# Reading an antibody interface on B9Z32_09640

## The target and its site

The target is B9Z32_09640, a small protein from Pseudomonadota that belongs to UPF0434, a family named as uncharacterized. The sequence used here may be one domain of it.

Target sequence: MDTKLLELLVCPVTKGPLDVQRDLQEIWSRSARLAYPIRNGIPILLENEARTLSDEELEQLKPRTPLV

The binder is an antibody Fv, a heavy-chain and a light-chain variable domain that meet the target mostly through their loops.

Starting sequence: VH: QVQLVQSGAEVKKPGSSVKVSCKASGGSISTFKLSWVRQAPGQGLEWMGWIYPLIDMTNYAQKFQGRVIITADESSNTAYMELNSLKSEDTAVYYCAKNTNLIVTEENPDLQFALDIWGQGTMVTVSS VL: DIVLTQTPLSLPVSLGDQASISCRSSQSVVDFFGNTQLHWYLQKPGQSPKLLIYKVSNRESGVPDRFSGSGSGTDFTLKISRVEAEDLGVYFCSQAVENTRYTFGAGTKLELK

Predicted starting complex, target first:
């Protein structure tokens, strides 16, 4: 079924996974090194609106070990 | 296509609370913003608030702040609206309604915030 | 708060008439992205409201082309070129400009003379 689904949980730059930072109201992409803003309840997945993640923030996003 | 089915009519006494459910099918409530809108008999539409489970966010109309609690249970795909301290003026039909697409991307920069899918409504009557 | 004032509140018509409904906003309904978030709903008797027109002039899927929306600034209009019996009911304009609050006009009842 073809859908009108947006790429809600994938980075528009790298197509990698996204991590919702609810306390910061941001959506982080480790692969793009970007934090996308959420403004007034609207996720804004635009590269030119994003901030760059620091090295410390990237360390928080290290890939997790898959559960077996 | 998303469908919204609400719980049945309720009769309540002043000072009590009501909790109306809104079950989604054809899509997950975790992925869209869902509003509650009410309509007193013979009156217009009044927005009460919304929940957006993806980002764990709620927003309430100022008139209802402190009396309304909107929640979602993702495991049952059901949203709830609880209205406390009921008064006769709260007699109304209560609707849940889904927003259209709410995510800005380069492919979809033109957002519309209209309510495109509505539940059938739940009559709540508050009387002695 | 953005107030939407609809006129008229009651619009008696004969079938086949042209109908025109006005919605005036107390302030701009253009959002941060430049979208004019002014929408129209039809509530037929005994039914839930149904989205008719979004962002001033865009017809929702399945809406006949006898419905058209227009406007700019703070003045908006819904027109029905030839009223049919299925068009009877209450028409609401609404705004959804962000800061996350929605408001509705008081409604215009389209009814037979």

Binder residues carry the prefix H: or L: for their chain, and target residues carry none. Numbering simply runs along each chain as shown. Nothing described here has been made or tested in a laboratory: the structures are computed models, and every binding effect is a prediction.

The site centers on a target loop running from Arg39 to Leu46. Much of it is greasy: Ile42, Pro43, Ile44, Leu45 and Leu46. Nearby lie the helix residues Leu5 and Leu8 and the strand residue Ile38, while Arg22 and Arg39 bring positive charge.

In the starting model, the second heavy-chain loop places H:Tyr52 and H:Ile55 against Pro43, and H:Leu54 against Leu8. In the third, H:Val104 pairs backbone to backbone with Pro43 and Leu45 while its side chain rests on Ile44 and Leu46. H:Leu111 and H:Phe113 both cover Ile42. The light chain adds L:Phe33 against Ile44, and L:Glu98 hydrogen-bonded to Asn40.

Each round below makes one swap, or two together, in the parent sequence, meaning the best design so far. Try to answer each question before reading on.

## The heavy-chain loops

With respect to the target, is the H:I55Y/H:N108Y variant, with one swap in the second heavy-chain loop and one in the third, predicted to be an improvement on the parent sequence?

Result: No, a large step backward is predicted. H:Ile55 starts out nestled against Ile38, Gly41 and Pro43, whereas H:Asn108 has no lasting contact with the target. With both tyrosines in place, the model offers no placement that can be trusted, so there are no new contacts to read. One inference is that tyrosine, larger and more polar than isoleucine, suits this greasy patch poorly. The two swaps arrive together, though, so neither can be blamed alone. The parent sequence stays as it was.

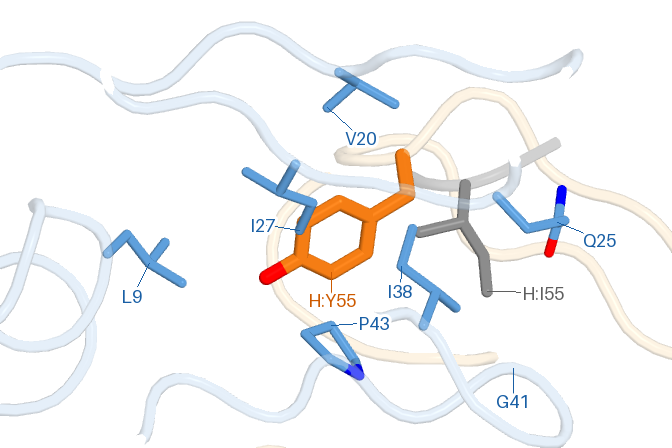
H:I55Y, with the old side chain in gray, the new one in orange, and target residues including Ile38, Gly41 and Pro43 in blue. Dashes in these pictures mark polar contacts in a single prediction; the text follows the consensus of the predictions, so the two can differ.

How does the H:S28T variant, changed in the first heavy-chain loop, stack up against the parent sequence on predicted binding?

Result: Roughly level. Neither serine nor threonine at H:28 makes a lasting contact with the target. H:Ile103 picks up Leu9 in the new model, but no gain in predicted binding comes with it. The likely reason is simple: a small change in a side chain that does not touch the target has little to act on. The parent sequence is kept.

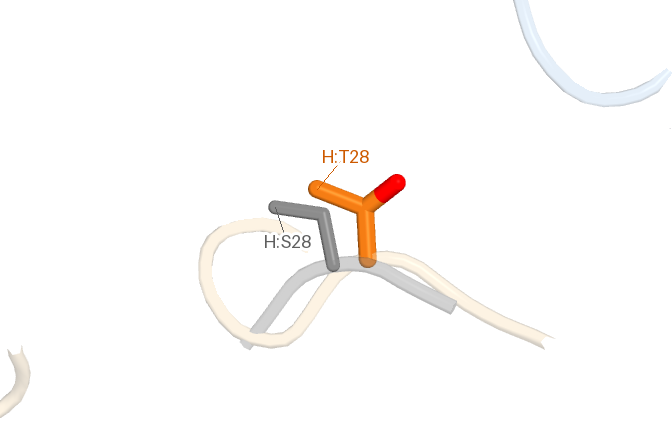
H:S28T, where no target residue lies close enough to be drawn.

## Around Ile42, where the two chains meet

Give a verdict on H:F113Y/L:T100L, which changes the third loop of each chain: tighter, looser, or same predicted binding?

Result: Tighter, and by a large margin in the predictions. H:Phe113 lies against Ile42, and H:Tyr113 still does. The light chain shows the clearer change: L:Thr100 only grazes Asn40, but L:Leu100 settles against Ile42. A reasonable inference is that leucine offers a greasy surface to a greasy partner, which threonine does less well. The pair was never split, so the tyrosine may contribute too. Both swaps are carried forward into the parent sequence.

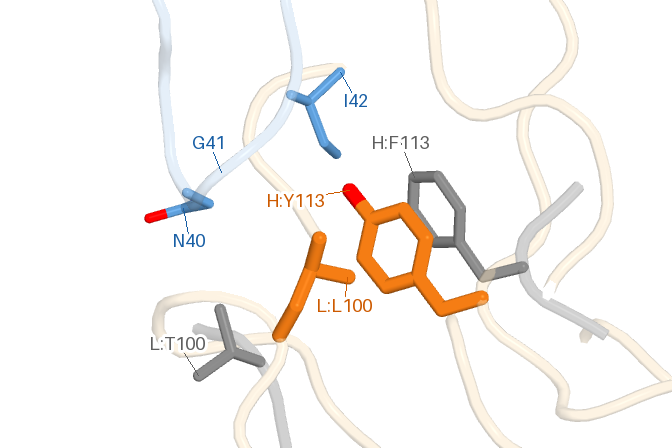
H:F113Y and L:T100L, drawn with target residues Asn40, Gly41 and Ile42.

Does H:D56L/H:L111E, one swap in the second heavy-chain loop and one in the third, leave the predicted affinity of the binder intact?

Result: No, predicted affinity drops sharply. H:Asp56 lightly touches Arg22, and H:Leu56 lightly touches both Arg22 and Met1. H:Leu111 covers Ile42, a contact that H:Glu111 gives up. The inference here is about charge: the variant removes a negative charge beside the positive Arg22 and introduces one near the greasy Ile42. Which swap does more of the harm cannot be told. Neither is kept.

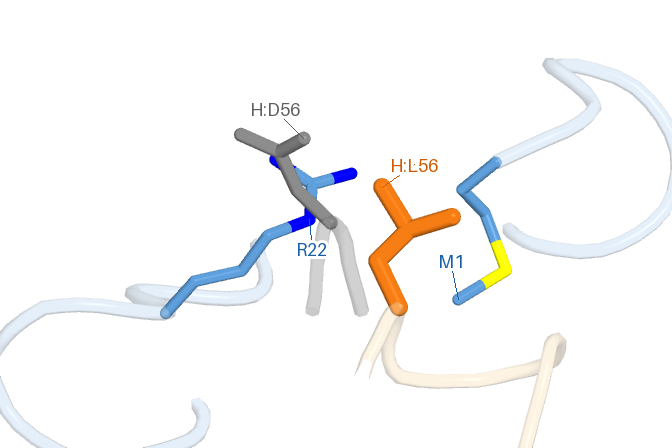
H:D56L, drawn with target residues Met1 and Arg22.

With respect to the target, is the H:I55V/H:E106L variant, again spanning the second and third heavy-chain loops, predicted to improve on the parent sequence?

Result: No, it is predicted to be a large step backward. H:Ile55 rests on Ile38 and Gly41 in the current model, and H:Val55 rests on Ile38 and Pro43. At the other position, glutamate and leucine both lie along Leu46. Elsewhere, H:Leu54 loses its contact with Leu9. Valine is shorter than isoleucine and may fill the patch less well, but that is a modest difference for so large a drop, and the swaps were tried only as a pair. The parent sequence is unchanged.

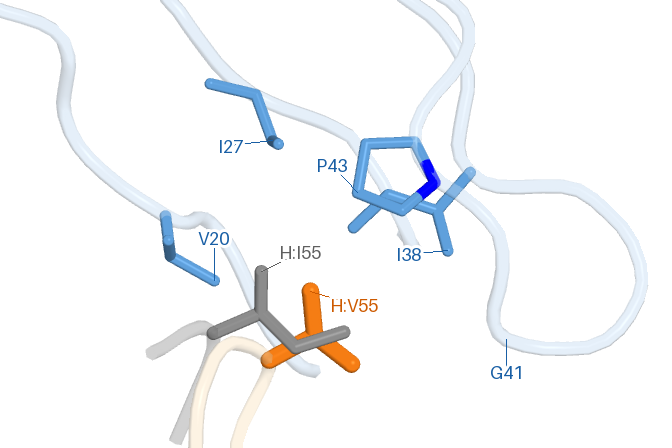
H:I55V, drawn with target residues Val20, Ile27, Ile38, Gly41 and Pro43.

How does the L:L100P variant, in the third light-chain loop, stack up against the parent sequence on predicted binding?

Result: Behind it, by a plain margin. L:Leu100 sits on Ile42, while L:Pro100 holds no lasting contact with the target. Since this swap stands alone, the predicted loss belongs to it. The inference is that proline's smaller side chain does not replace the greasy cover leucine gives. Leucine remains.

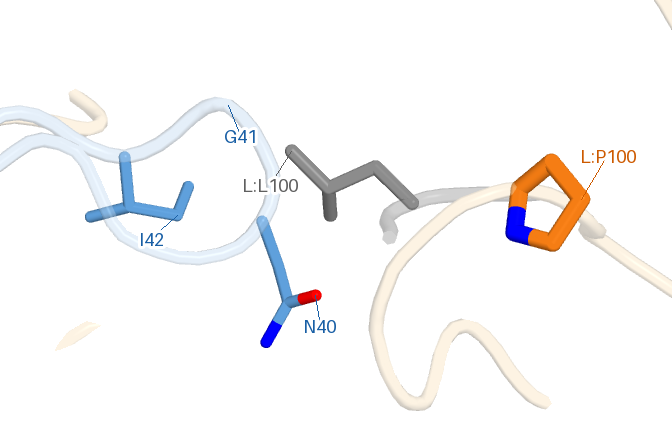
L:L100P, drawn with target residues Asn40, Gly41 and Ile42.

Give a verdict on H:N108W, in the third heavy-chain loop: tighter, looser, or same predicted binding?

Result: Looser, and by a wide margin in the predictions. Neither asparagine nor tryptophan at H:108 keeps a lasting contact with the target, so the contacts do not explain the drop. What can be said is that a much larger aromatic side chain, tried here by itself, finds no steady partner on the target. Asparagine stays in the parent sequence.

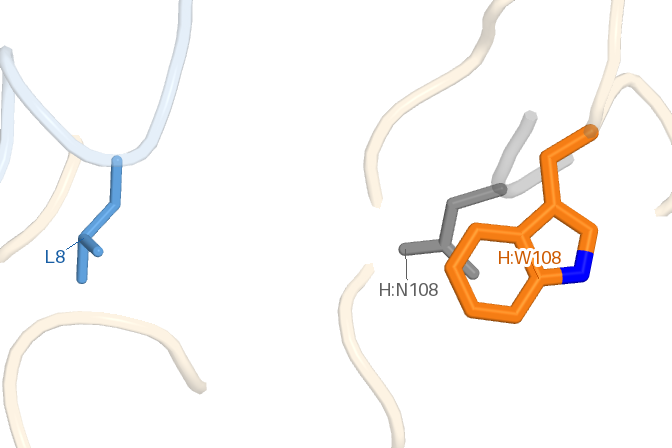
H:N108W, drawn with target residue Leu8.

Does H:V104W, in the middle of the third heavy-chain loop, leave the predicted affinity intact?

Result: No, predicted affinity falls a long way. Yet the contacts listed before and after are the same: backbone-to-backbone hydrogen bonds with Pro43 and Leu45, and a side chain resting on Ile44 and Leu46. Tryptophan is far bulkier than valine, so a cost of fitting it in is a possible inference, but the contacts do not show one. Valine is retained.

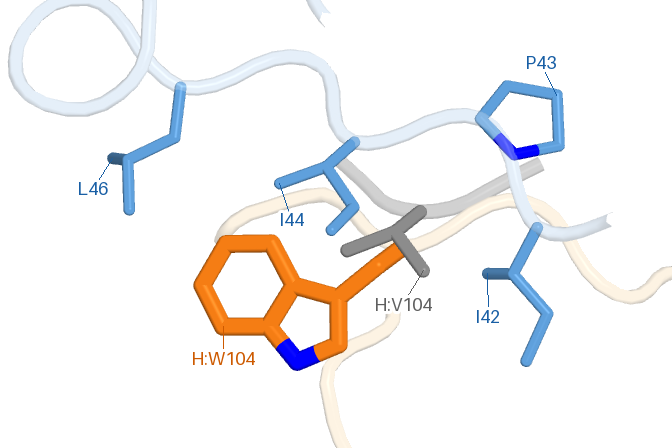
H:V104W, drawn with target residues Ile42, Pro43, Ile44 and Leu46.

## The light-chain loops

With respect to the target, is the L:N99R/L:L100I variant, two neighbors in the third light-chain loop, predicted to be an improvement on the parent sequence?

Result: No, a step backward is predicted, plain rather than large. Asparagine and arginine at L:99 both just graze Asn40, and leucine and isoleucine at L:100 both rest on Ile42. The contacts therefore leave the result unexplained, and the paired swaps cannot be separated. The parent sequence carries on unaltered.

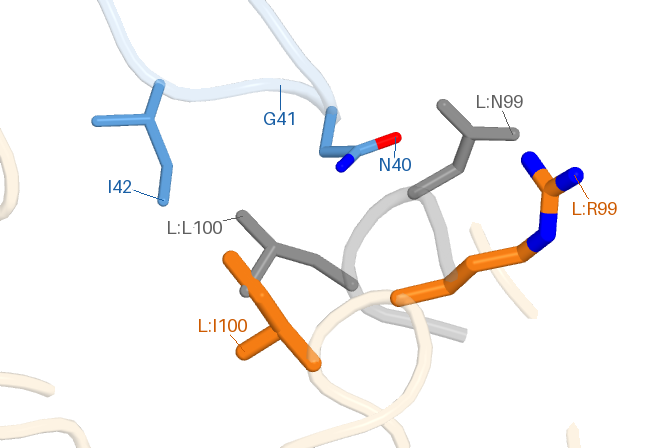
L:N99R and L:L100I, drawn with target residues Asn40, Gly41 and Ile42.

How does the L:F32Q variant, in the first light-chain loop, stack up against the parent sequence on predicted binding?

Result: Ahead of it, by a plain margin. L:Phe32 lies against Arg39. L:Gln32 instead uses its side chain to hydrogen-bond to the backbone of Arg39, and next door L:Phe33 gains contact with Ile42. The inference is one of polarity: glutamine can form a hydrogen bond with the target's backbone that phenylalanine's side chain cannot. This swap is carried forward.

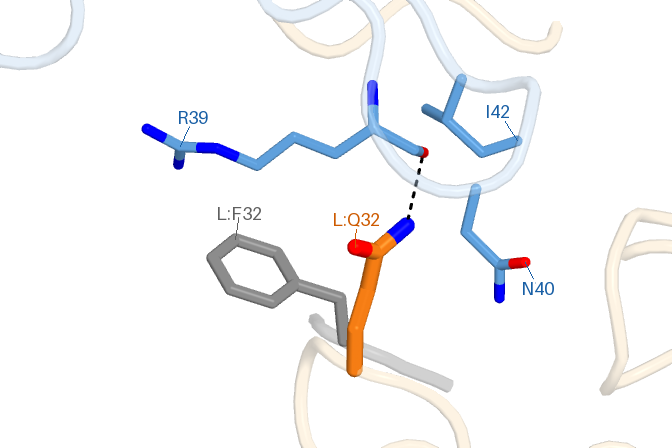
L:F32Q, drawn with target residues Arg39, Asn40 and Ile42.

## The second and third heavy-chain loops together

Give a verdict on H:I55V/H:L102I: tighter, looser, or same predicted binding?

Result: Looser, by a plain margin in the predictions. In the current model H:Ile55 has light contact with Val20, Ile27, Gly41 and Pro43, and H:Val55 keeps only Val20 and Pro43. Leucine and isoleucine at H:102 both lightly touch Ile42 and Pro43. Valine's shorter side chain may cover less of the patch, but the whole pose also shifts, so the comparison is loose. Neither swap is adopted.

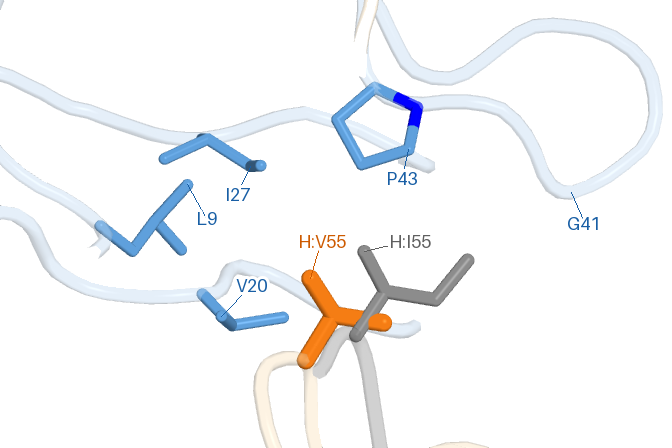
H:I55V, drawn with target residues Leu9, Val20, Ile27, Gly41 and Pro43.

Does H:L111F, in the third heavy-chain loop, leave the predicted affinity intact?

Result: No, predicted affinity drops, and the drop is large. Leucine and phenylalanine both lie on Ile42. Around them, H:Tyr52 gains Pro43 and H:Leu54 gains Leu5, but L:Phe33 loses Ile42. The larger phenylalanine may crowd its neighbors there, though this is only an inference. Leucine stays for now.

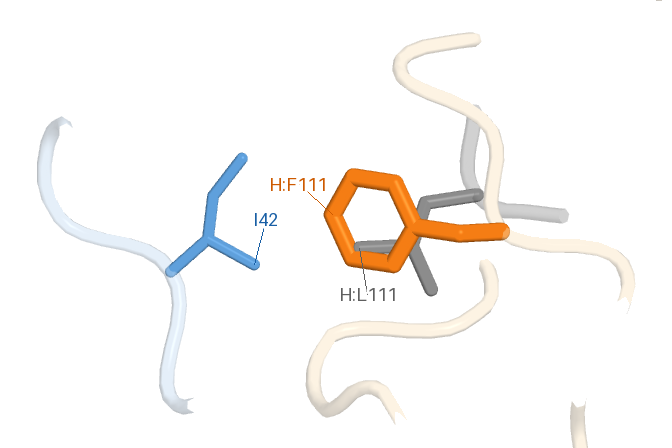
H:L111F, drawn with target residue Ile42.

With respect to the target, is the H:T100P variant, near the start of the third heavy-chain loop, predicted to be an improvement on the parent sequence?

Result: No, the two are predicted to be roughly equal. Neither threonine nor proline at H:100 holds on to the target. Contacts do appear elsewhere: H:Tyr52 meets Pro43, the backbone of H:Asp56 hydrogen-bonds to Arg22, and L:Gln32 reaches Asn40. Why these bring no predicted gain is unclear, and it is a useful warning against simply tallying contacts. The parent sequence is kept.

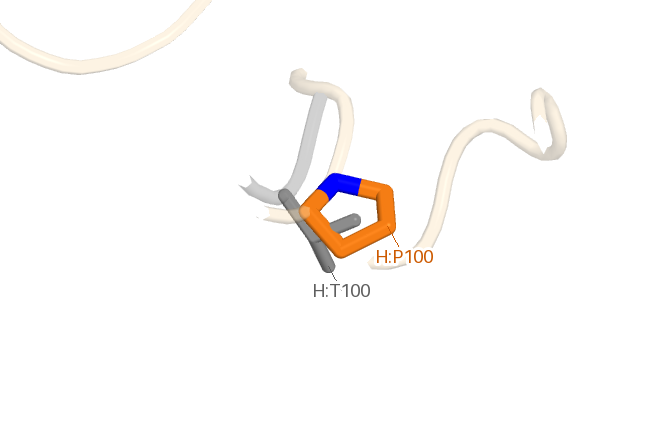
H:T100P, where no target residue lies close enough to be drawn.

## Both chains at the greasy patch

How does the H:I55F/L:L100S variant, with one swap in each chain, stack up against the parent sequence on predicted binding?

Result: Far behind it. H:Ile55 lightly touches Val20, Ile27, Gly41 and Pro43, and L:Leu100 rests on Ile42. For the variant, the model gives no dependable placement of either new side chain. Serine is small and polar, so losing greasy cover at Ile42 is a fair inference, but the phenylalanine may matter as much. Both swaps are dropped.

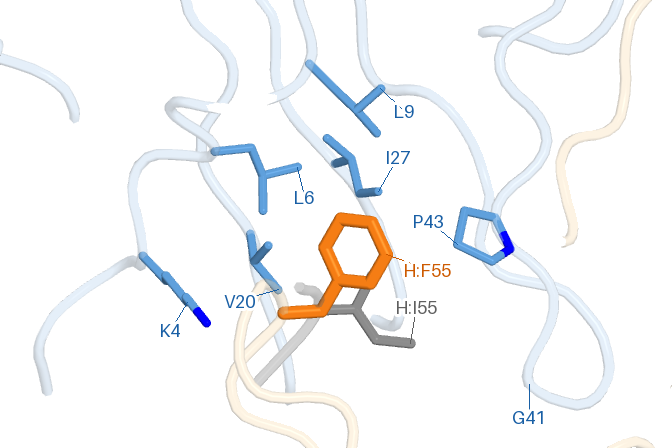
H:I55F, laid onto the earlier design's pose, with target residues including Val20, Ile27, Gly41 and Pro43.

Give a verdict on H:L111P, in the third heavy-chain loop: tighter, looser, or same predicted binding?

Result: Tighter, by a plain margin in the predictions. H:Leu111 rests on Ile42, and H:Pro111 has no lasting contact with the target. Its neighbors take up the space: H:Leu102 now covers Ile42, and L:Leu100 adds Gly41. The inference is that a smaller side chain at H:111 leaves room for them. This swap joins the parent sequence.

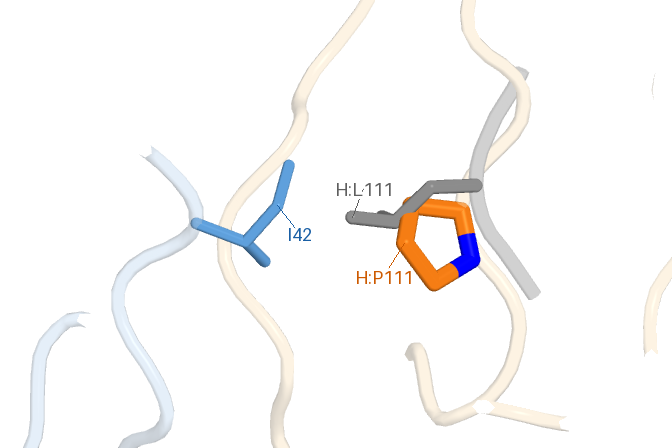
H:L111P, drawn with target residue Ile42.

## The finished interface

The overall best is this last parent sequence, which combines H:F113Y, L:T100L, L:F32Q and H:L111P. It is predicted to bind far better than the starting design, and its modelled interface is a confident one.

Final sequence: VH: QVQLVQSGAEVKKPGSSVKVSCKASGGSISTFKLSWVRQAPGQGLEWMGWIYPLIDMTNYAQKFQGRVIITADESSNTAYMELNSLKSEDTAVYYCAKNTNLIVTEENPDPQYALDIWGQGTMVTVSS VL: DIVLTQTPLSLPVSLGDQASISCRSSQSVVDQFGNTQLHWYLQKPGQSPKLLIYKVSNRESGVPDRFSGSGSGTDFTLKISRVEAEDLGVYFCSQAVENLRYTFGAGTKLELK

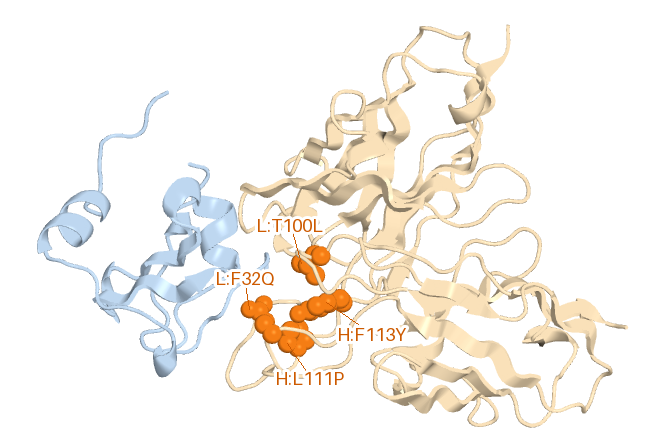
The whole final complex, with the target in pale blue, the binder in pale orange, and the side chains that differ from the start as orange spheres.

## What this target wants from a binder

The predictions favor greasy side chains around the loop from Gly41 to Leu46. In the final model, Ile42 is shared by H:Leu102, H:Tyr113, L:Phe33 and L:Leu100, while H:Tyr52, H:Ile55 and H:Ile103 gather at Pro43. Leucine is the favored choice at L:100: proline alone is predicted to be worse, and isoleucine and serine also fared worse, though each came with a second swap.

Size matters as well as greasiness. At H:111, proline is favored over leucine, and phenylalanine is strongly disfavored. At H:104, valine is favored over tryptophan, alongside backbone hydrogen bonds to Pro43 and Leu45. At H:55, isoleucine outlasts valine, tyrosine and phenylalanine, but every one of those was tested in a pair, so that lesson is tentative.

Polar side chains earn a place where they have a polar partner. Glutamine at L:32 is favored for its hydrogen bond to the backbone of Arg39, and H:Asp56 forms a salt bridge with Arg22 in the final model. Replacing that aspartate, or placing a glutamate at H:111, looks unwise, though those two were tried only together.

Finally, distance from the target is no guarantee of freedom. H:28 and H:100 tolerate the one swap each received, yet tryptophan at H:108 is predicted to be costly without any steady contact to explain it.